A minibinder and its mutants against a YlxR family protein

A tryptophan in a long N-terminal loop is the most conspicuous residue at this site on the target, a YlxR family protein. The site also takes in aliphatic side chains on the strands, several alanines and a charged C-terminal tail.

Target sequence: MGNYPASGARAESKTPWGKEPGDGAGDASRDRPERKGPVRTCVACREEAGRAELIRFVRRPDGSVVVDASGRQPGRGAYLHAAPACLELARKRRALDRALGAPVPPEVWSQIER

Starting binder, 77 residues: QATKTIFVLADITEAQAKSEAAIRRVVRRTARRYRRKYGRQGFRVYPNYAQVLSYRSNGRRIYRLLIVFLLVPIPGQ

Predicted complex (target, then binder):
Amino acid sequence: MGNYPASGARAESKTPWGKEPGDGAGDASRDRPERKGPVRTCVACREEAGRAELIRFVRRPDGSVVVDASGRQPGRGAYLHAAPACLELARKRRALDRALGAPVPPEVWSQIER
Amino acid sequence: QATKTIFVLADITEAQAKSEAAIRRVVRRTARRYRRKYGRQGFRVYPNYAQVLSYRSNGRRIYRLLIVFLLVPIPGQ
Repeated sequence: MGNYPASGARAESKTPWGKEPGDGAGDASRDRPERKGPVRTCVACREEAGRAELIRFVRRPDGSVVVDASGRQPGRGAYLHAAPACLELARKRRALDRALGAPVPPEVWSQIER
Repeated sequence: QATKTIFVLADITEAQAKSEAAIRRVVRRTARRYRRKYGRQGFRVYPNYAQVLSYRSNGRRIYRLLIVFLLVPIPGQ
């Protein structure tokens, strides 16, 4: 087990417990999608979803695009379901490239589809 | 050569998605596979994040684990 960082680089962000701290104060309004955090739109299917359903891609200042699993990297983000249909559609139609204004490198797609 | 990041999506069950111990086991198993692959290329593989994701399909919720690994070059290659 030895290289799991017992010396604690990122204790809390290692385990997404499936619930997020957020503005979870309840409100029955139709306008609130019953999420604990902000909702975002999937660039492929155009449906709203919470952070538990979406992969965040971020464009860095140098124009490069990376996957931001922490959700905390600075920069403009674009969001995409981890669903095979959404991943394929976004790749085929270059939806992330348009949303981020930058080309998405091919190795991003090969890493996701493992 | 520089440190780089890779991302892996692994299918998990709903029960696994709700168990920290099960998630940890998936991460460990996956890390072992990538240590074999990237160790030959001169990298130490270091788990950094795991994030449970889900989506709906045919009225069912499907779970995936997004695992982030850091690939840290081994000195002297």

Every structure here is computed, and every gain, loss or tie is likewise an estimate rather than a measurement. Each mutant is built on the best design so far, the incumbent, and compared with it. Target residues are always labelled as such, and all others belong to the binder.

1. Predicted affinity following L9D falls sharply relative to the starting design, which stays the incumbent. Leu9, on the first strand, lies against target Ile55 and Ile112, whereas the aspartate mutant cannot be placed on the target with confidence. Burying a carboxylate between hydrocarbon side chains probably costs it its water and offers nothing in return.

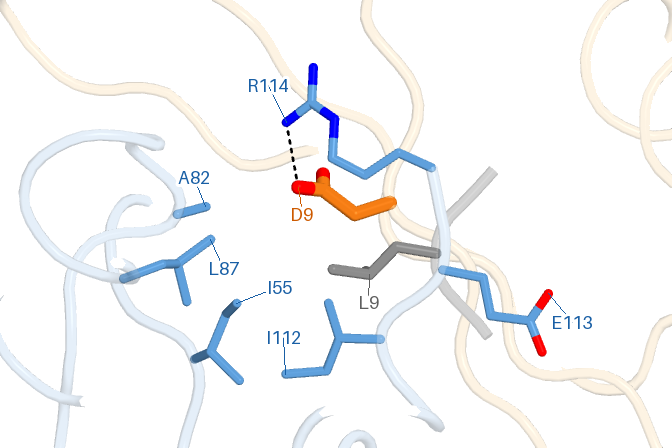
L9D near target Ile55, Ala82 and Ile112, with the old side chain gray, the new one orange and the target's residues blue. Throughout, dashed lines are the polar contacts of just the one model drawn; only those that persist from model to model count as bonds in the text.

2. In the F7I mutant, modelled recognition of the target is better, making it the incumbent. Phe7, on the first strand, rests against target Val67 and Gln111. In a shifted pose, Ile7 meets target Val67 and Ile112 and forms main-chain hydrogen bonds with target Gln111 and Glu113. A beta-branched residue favors an extended backbone, which may help this pairing with the tail.

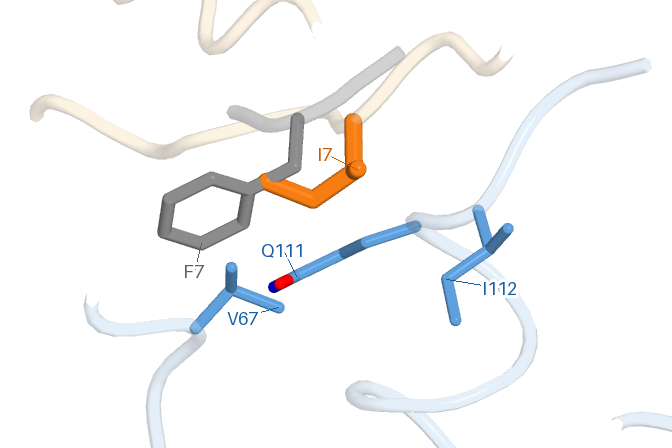
F7I beside target Val67, Gln111 and Ile112.

3. Computed affinity following Y49R turns out higher, and the mutation is carried forward. On the second strand, Arg49 lies against target Ala69 and Ser70 as the tyrosine did, while a shift brings Gln51 onto target Ala69. The arginine's aliphatic stem can stand in for a ring, but its charge ends up near target Arg72, so the contacts only partly explain the gain.

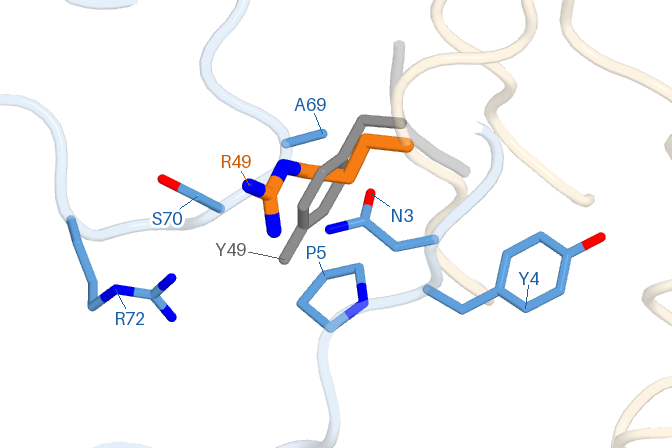
Y49R with target Tyr4, Ala69, Ser70 and Arg72.

4. T5P+I7F is predicted to improve affinity, and both first-strand mutations enter the incumbent. Position 5 only grazes target Gln111, before and after. The restored Phe7 keeps the isoleucine's side-chain partners, by now target Val67, Gln111 and Ile112, and its backbone bonds. As the pose shifts, Leu9 gains a main-chain bond to target Glu113 and Ser54 loses one to target Ala52. Longer pairing with the tail may be the benefit, though this mutant cannot assign it to either mutation.

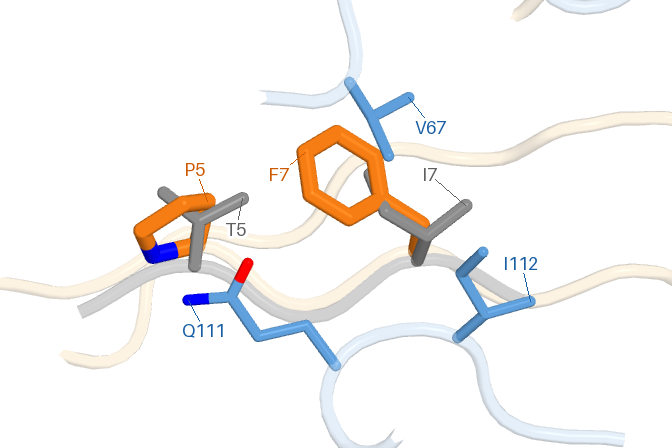
T5P+I7F near target Val67, Gln111 and Ile112, with the old binder laid onto the new pose.

5. The L9E+R64M+L66R mutant is expected to bind far more weakly than the incumbent and is set aside. In the incumbent, Leu9 touches target Ala82 and Ile112, while on the third strand Arg64 hydrogen-bonds to the backbone of target Ala82 and Leu66 brushes target Ala69. The mutant finds no reliable pose. The acid at position 9 is suspect, given L9D, but the other mutations remove a hydrogen-bond donor and put a charge beside an apolar surface.

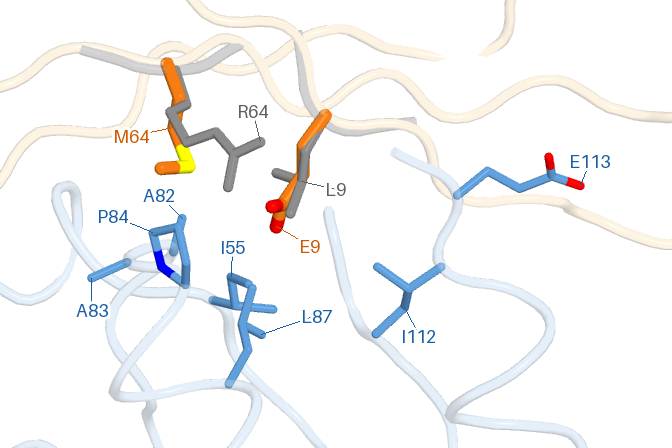
L9E and R64M near target Ile55, Ala82, Pro84 and Ile112, with the mutant laid onto the earlier pose.

6. When F7R+R61E is introduced, the modelled complex is much weaker, and the incumbent stands. Arg7 still reaches target Val67 but loses target Ile112, and the strand's backbone bonds to target Glu113 disappear. On the third strand, Glu61 replaces a salt bridge to target Glu53 with a meeting of like charges. Either change could account for the loss.

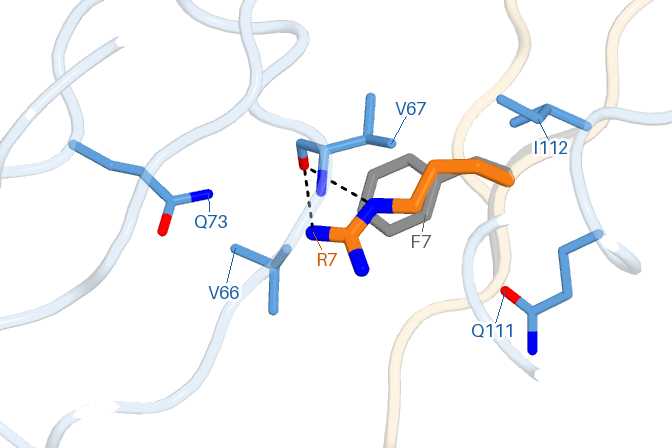
F7R near target Val67, Gln111 and Ile112, with the old binder superposed on the new pose.

7. Predicted affinity following Y46D+A50Y+R61N decreases, so none of these is kept. On the second strand, Asp46 gives up a glancing contact with target Gly8, and Tyr50 only skims target Trp17, against which the smaller alanine sat snugly. Neutral Asn61 cannot form the salt bridge to target Glu53. That bridge has again vanished in a poorer mutant, though again alongside other changes.

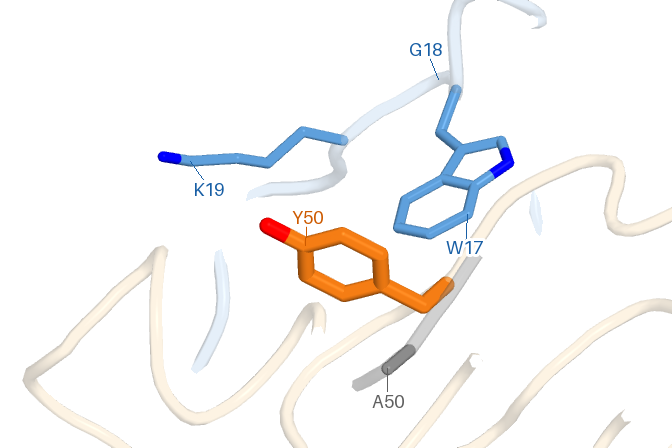
A50Y beside target Trp17, Gly18 and Lys19.

8. In the A2P+R49E mutant, computed recognition is poorer, leaving the incumbent in place. Position 2, in a loop, has no lasting contact with the target either way. Glu49 keeps target Ser70 but loses target Ala69, and in the shifted pose Phe7 and Leu9 lose their backbone pairing with the tail. The charge reversal is the likelier cause, since it lies at the interface.

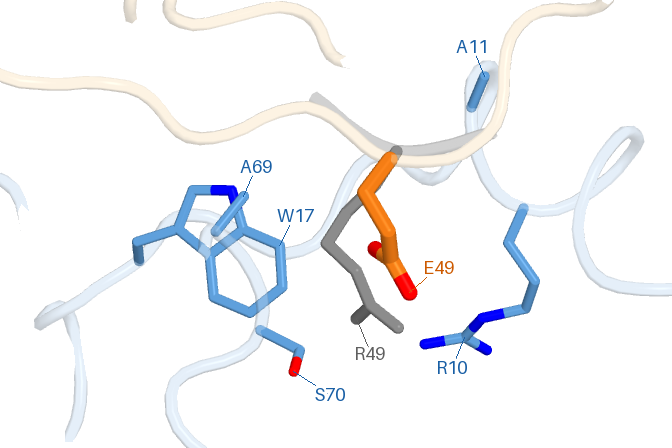
R49E near target Trp17, Ala69 and Ser70, with the old binder laid onto the new pose.

9. Modelled affinity following P5T turns out essentially unchanged, and the incumbent keeps its proline. Either side chain makes only marginal contact with target Gln111. Arg24 and Val27 part from target Trp17 at no evident cost. This reversion suggests that the gain from T5P+I7F owed more to the phenylalanine, so the order of isoleucine and phenylalanine at position 7 seems to depend on the rest of the binder.

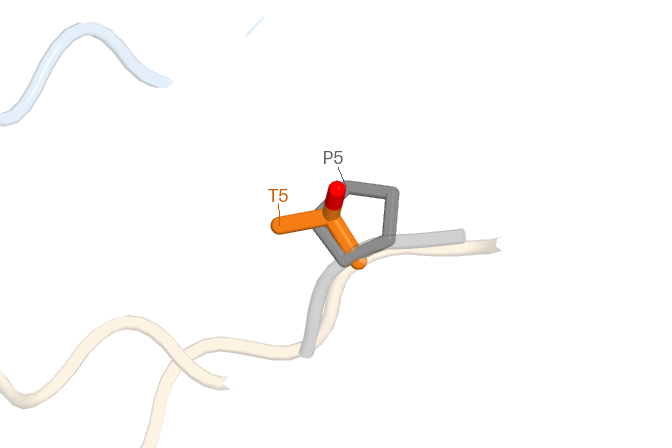
P5T, with the old binder laid onto the new pose and no target residue near enough to draw.

10. R44L leaves predicted affinity about as it is and is not adopted. Neither arginine nor leucine at this second-strand position holds a contact with the target, which is presumably why exchanging a charge for a hydrocarbon matters so little.

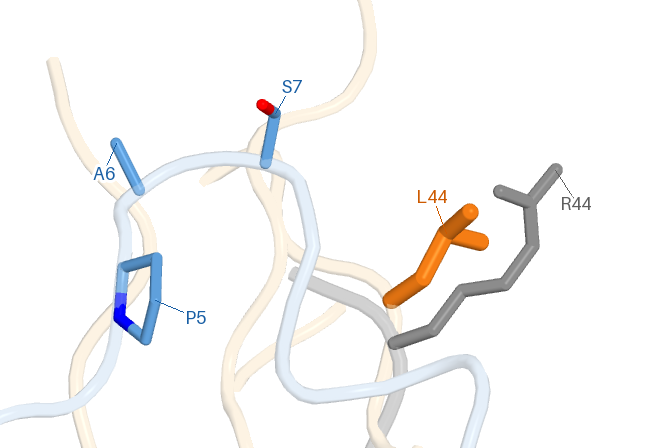
R44L with target Pro5, Ala6 and Ser7.

11. The R56K mutant is expected to bind on par with the incumbent, which is retained. The exchange preserves a positive charge at a second-strand position that engages the target in neither form. Arg24 and Val27 again leave target Trp17, suggesting that these contacts contribute little.

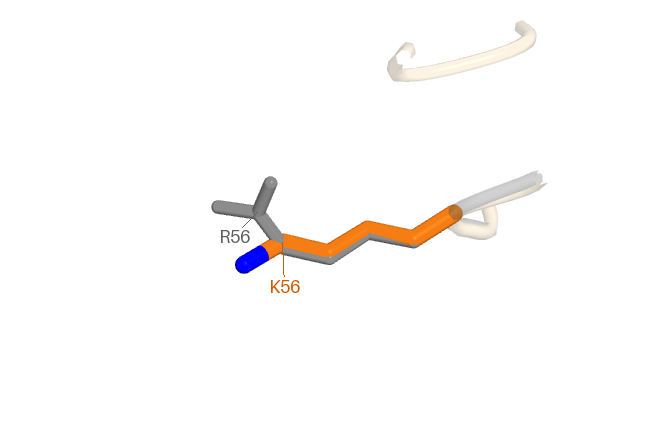
R56K, with the old binder superposed on the new pose and no target residue within drawing range.

12. When R49E is introduced alone, the computed complex is weaker, and Arg49 stays. Glu49 gains hydrogen bonds to target Ser70 but loses target Ala69 and sits near the like charge of target Asp68. The first strand's pairing with the tail is disrupted, as in A2P+R49E. Repulsion may contribute, although the lost alanine contact and disturbed pairing are what the two glutamate mutants share.

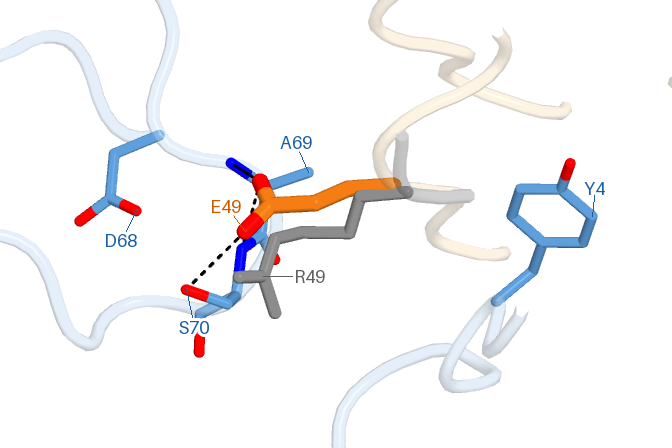
R49E near target Asp68, Ala69 and Ser70, with the old binder laid onto the new pose.

13. Predicted affinity following L9W+G42Y+R44I drops steeply, and the mutant is discarded. Trp9 keeps the leucine's neighbors, target Ala82 and Ile112, and adds target Ile55. However, it trades the main-chain bond with target Glu113 for a hydrogen bond to the backbone of target Ile112. Loop position 42 and strand position 44 stay clear of the target. The indole may be too bulky for the strand to lie as before, though the other mutations could affect the binder's fold.

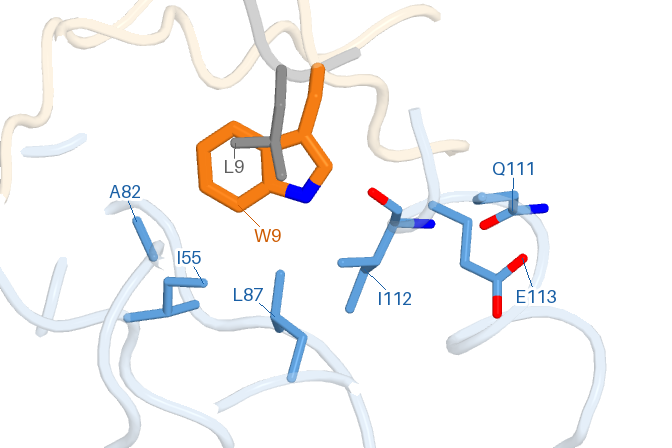
L9W among target Ile55, Ala82, Leu87, Ile112 and Glu113.

14. In the R24K+I74Q mutant, modelled recognition is intact but no better, so the incumbent holds. Arg24, on the second helix, leans on target Trp17, and Lys24 does not. Loop position 74 has no stable partner before or after. An arginine lying against an indole is often favorable, yet here it appears dispensable.

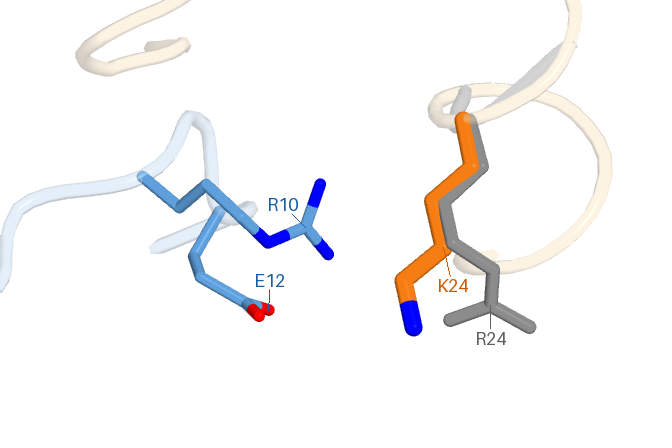
R24K near target Arg10 and Glu12, with the old binder superposed on the new pose.

15. Computed affinity following I23R+Y34F+L66M turns out higher, and all three pass into the incumbent. On the second helix, Arg23 gives up the isoleucine's contact with target Trp17, while Phe34 keeps target Glu113 and adds target Arg114. Val8 and Arg33 now engage target Arg114 too. Where Leu66 only brushed target Ala69, the longer, more flexible Met66 settles against target Ile55, Val67 and Ala69. Fuller hydrophobic packing and a more enclosed tail are both plausible reasons, and this mutant cannot separate them.

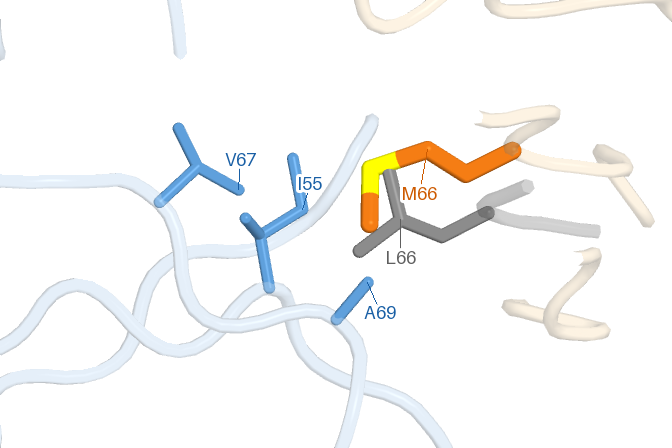
L66M beside target Ile55, Val67 and Ala69.

16. L9F+R49P greatly weakens predicted affinity and is not carried forward. Phe9 touches target Ile55 and Ile112 but lacks the leucine's contact with target Ala82 and its backbone bond to target Glu113. Pro49 loses target Ala69 and Ser70 altogether. The ring may crowd position 9, as suspected for tryptophan, while proline, having no amide hydrogen, may distort the second strand.

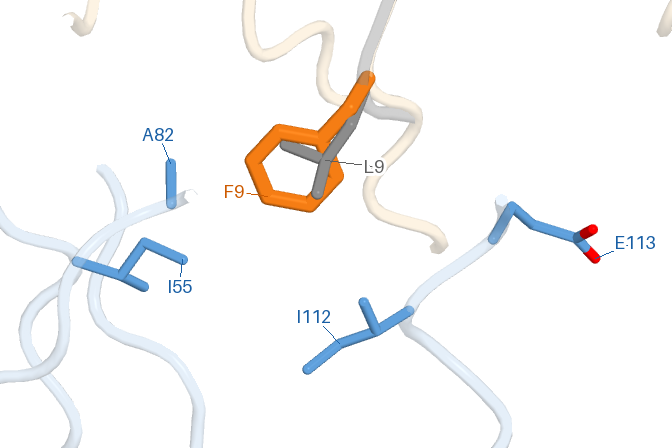
L9F near target Ile55, Ala82, Ile112 and Glu113, with the old binder laid onto the new pose.

17. The F7K mutant is expected to bind much more weakly than the incumbent, which keeps Phe7. The ring's contacts with target Val67, Gln111 and Ile112 all go, along with the backbone bonds at this position. The binder takes a different pose, in which Lys7 has no steady partner. This largely apolar spot probably offers nothing to compensate for burying an ammonium group.

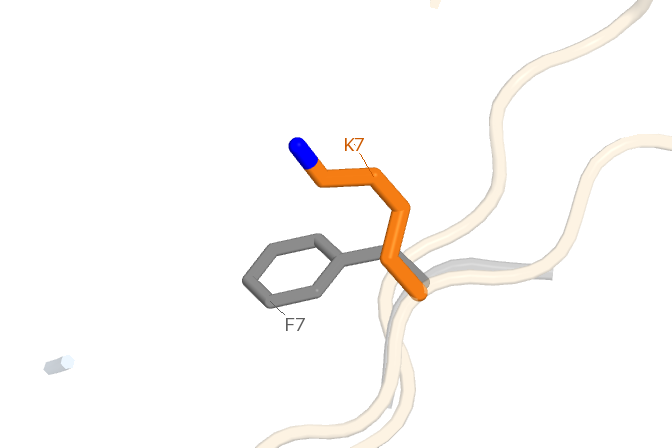
F7K, with the old binder laid onto the new pose and no target residue close enough to show.

18. When F7W is introduced, the modelled complex is far weaker, and the incumbent is unchanged. Trp7 keeps the phenylalanine's side-chain partners and adds target Ile55 and Phe57. However, its main-chain bonds to target Gln111 and Glu113 are gone, and Leu9 leaves target Ile112. The larger ring seems to gain its extra packing at the expense of strand pairing.

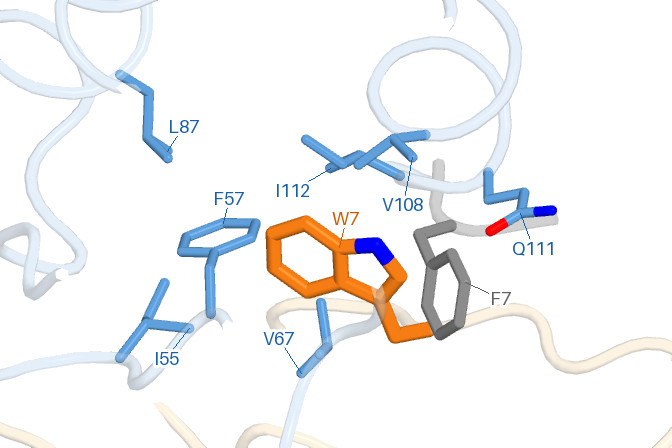
F7W among target Ile55, Phe57, Val67, Gln111 and Ile112.

The best design overall is mutant 15, predicted to bind far better than the start, from which it differs by T5P+I23R+Y34F+Y49R+L66M. Its interface is modelled with confidence.

Final sequence: QATKPIFVLADITEAQAKSEAARRRVVRRTARRFRRKYGRQGFRVYPNRAQVLSYRSNGRRIYRLMIVFLLVPIPGQ

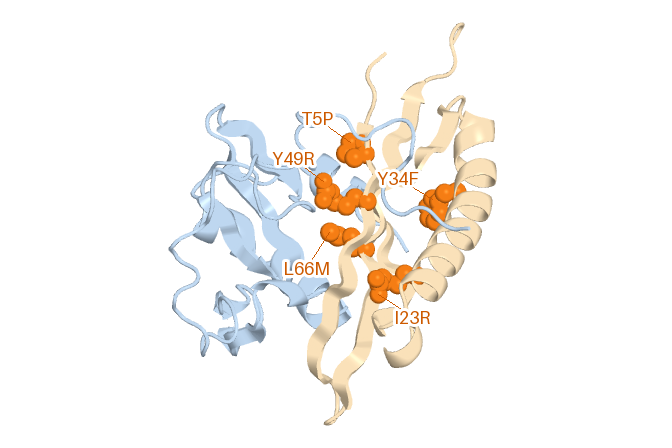
The whole final complex, with the target pale blue, the binder pale orange and the side chains that differ from the start as orange spheres.

Above all, the predictions favor a first strand that pairs with the backbone of target Gln111 and Glu113, anchored by hydrophobic side chains of fitting size. Position 7 takes phenylalanine or isoleucine against target Val67 and Ile112, and position 9 does best with leucine against target Ala82 and Ile112. Every mutant with a charge or a tryptophan at either position fares far worse, as does the one with Phe9, although several carry other mutations.

Around that core, the models favor arginine at 49 over tyrosine or glutamate, facing target Ala69 and Ser70. With less certainty, because these positions change only in combination, they favor arginine at 61 opposite target Glu53, arginine at 64 by the backbone of target Ala82, methionine at 66 across target Ile55, Val67 and Ala69, and phenylalanine at 34 against the tail. Positions 5, 24, 44, 56 and 74 tolerate the exchanges in the neutral mutants, and contact with target Trp17 looks optional. The things to avoid are charge in the hydrophobic patch, acids facing the target's acids, and added bulk that costs the backbone pairing.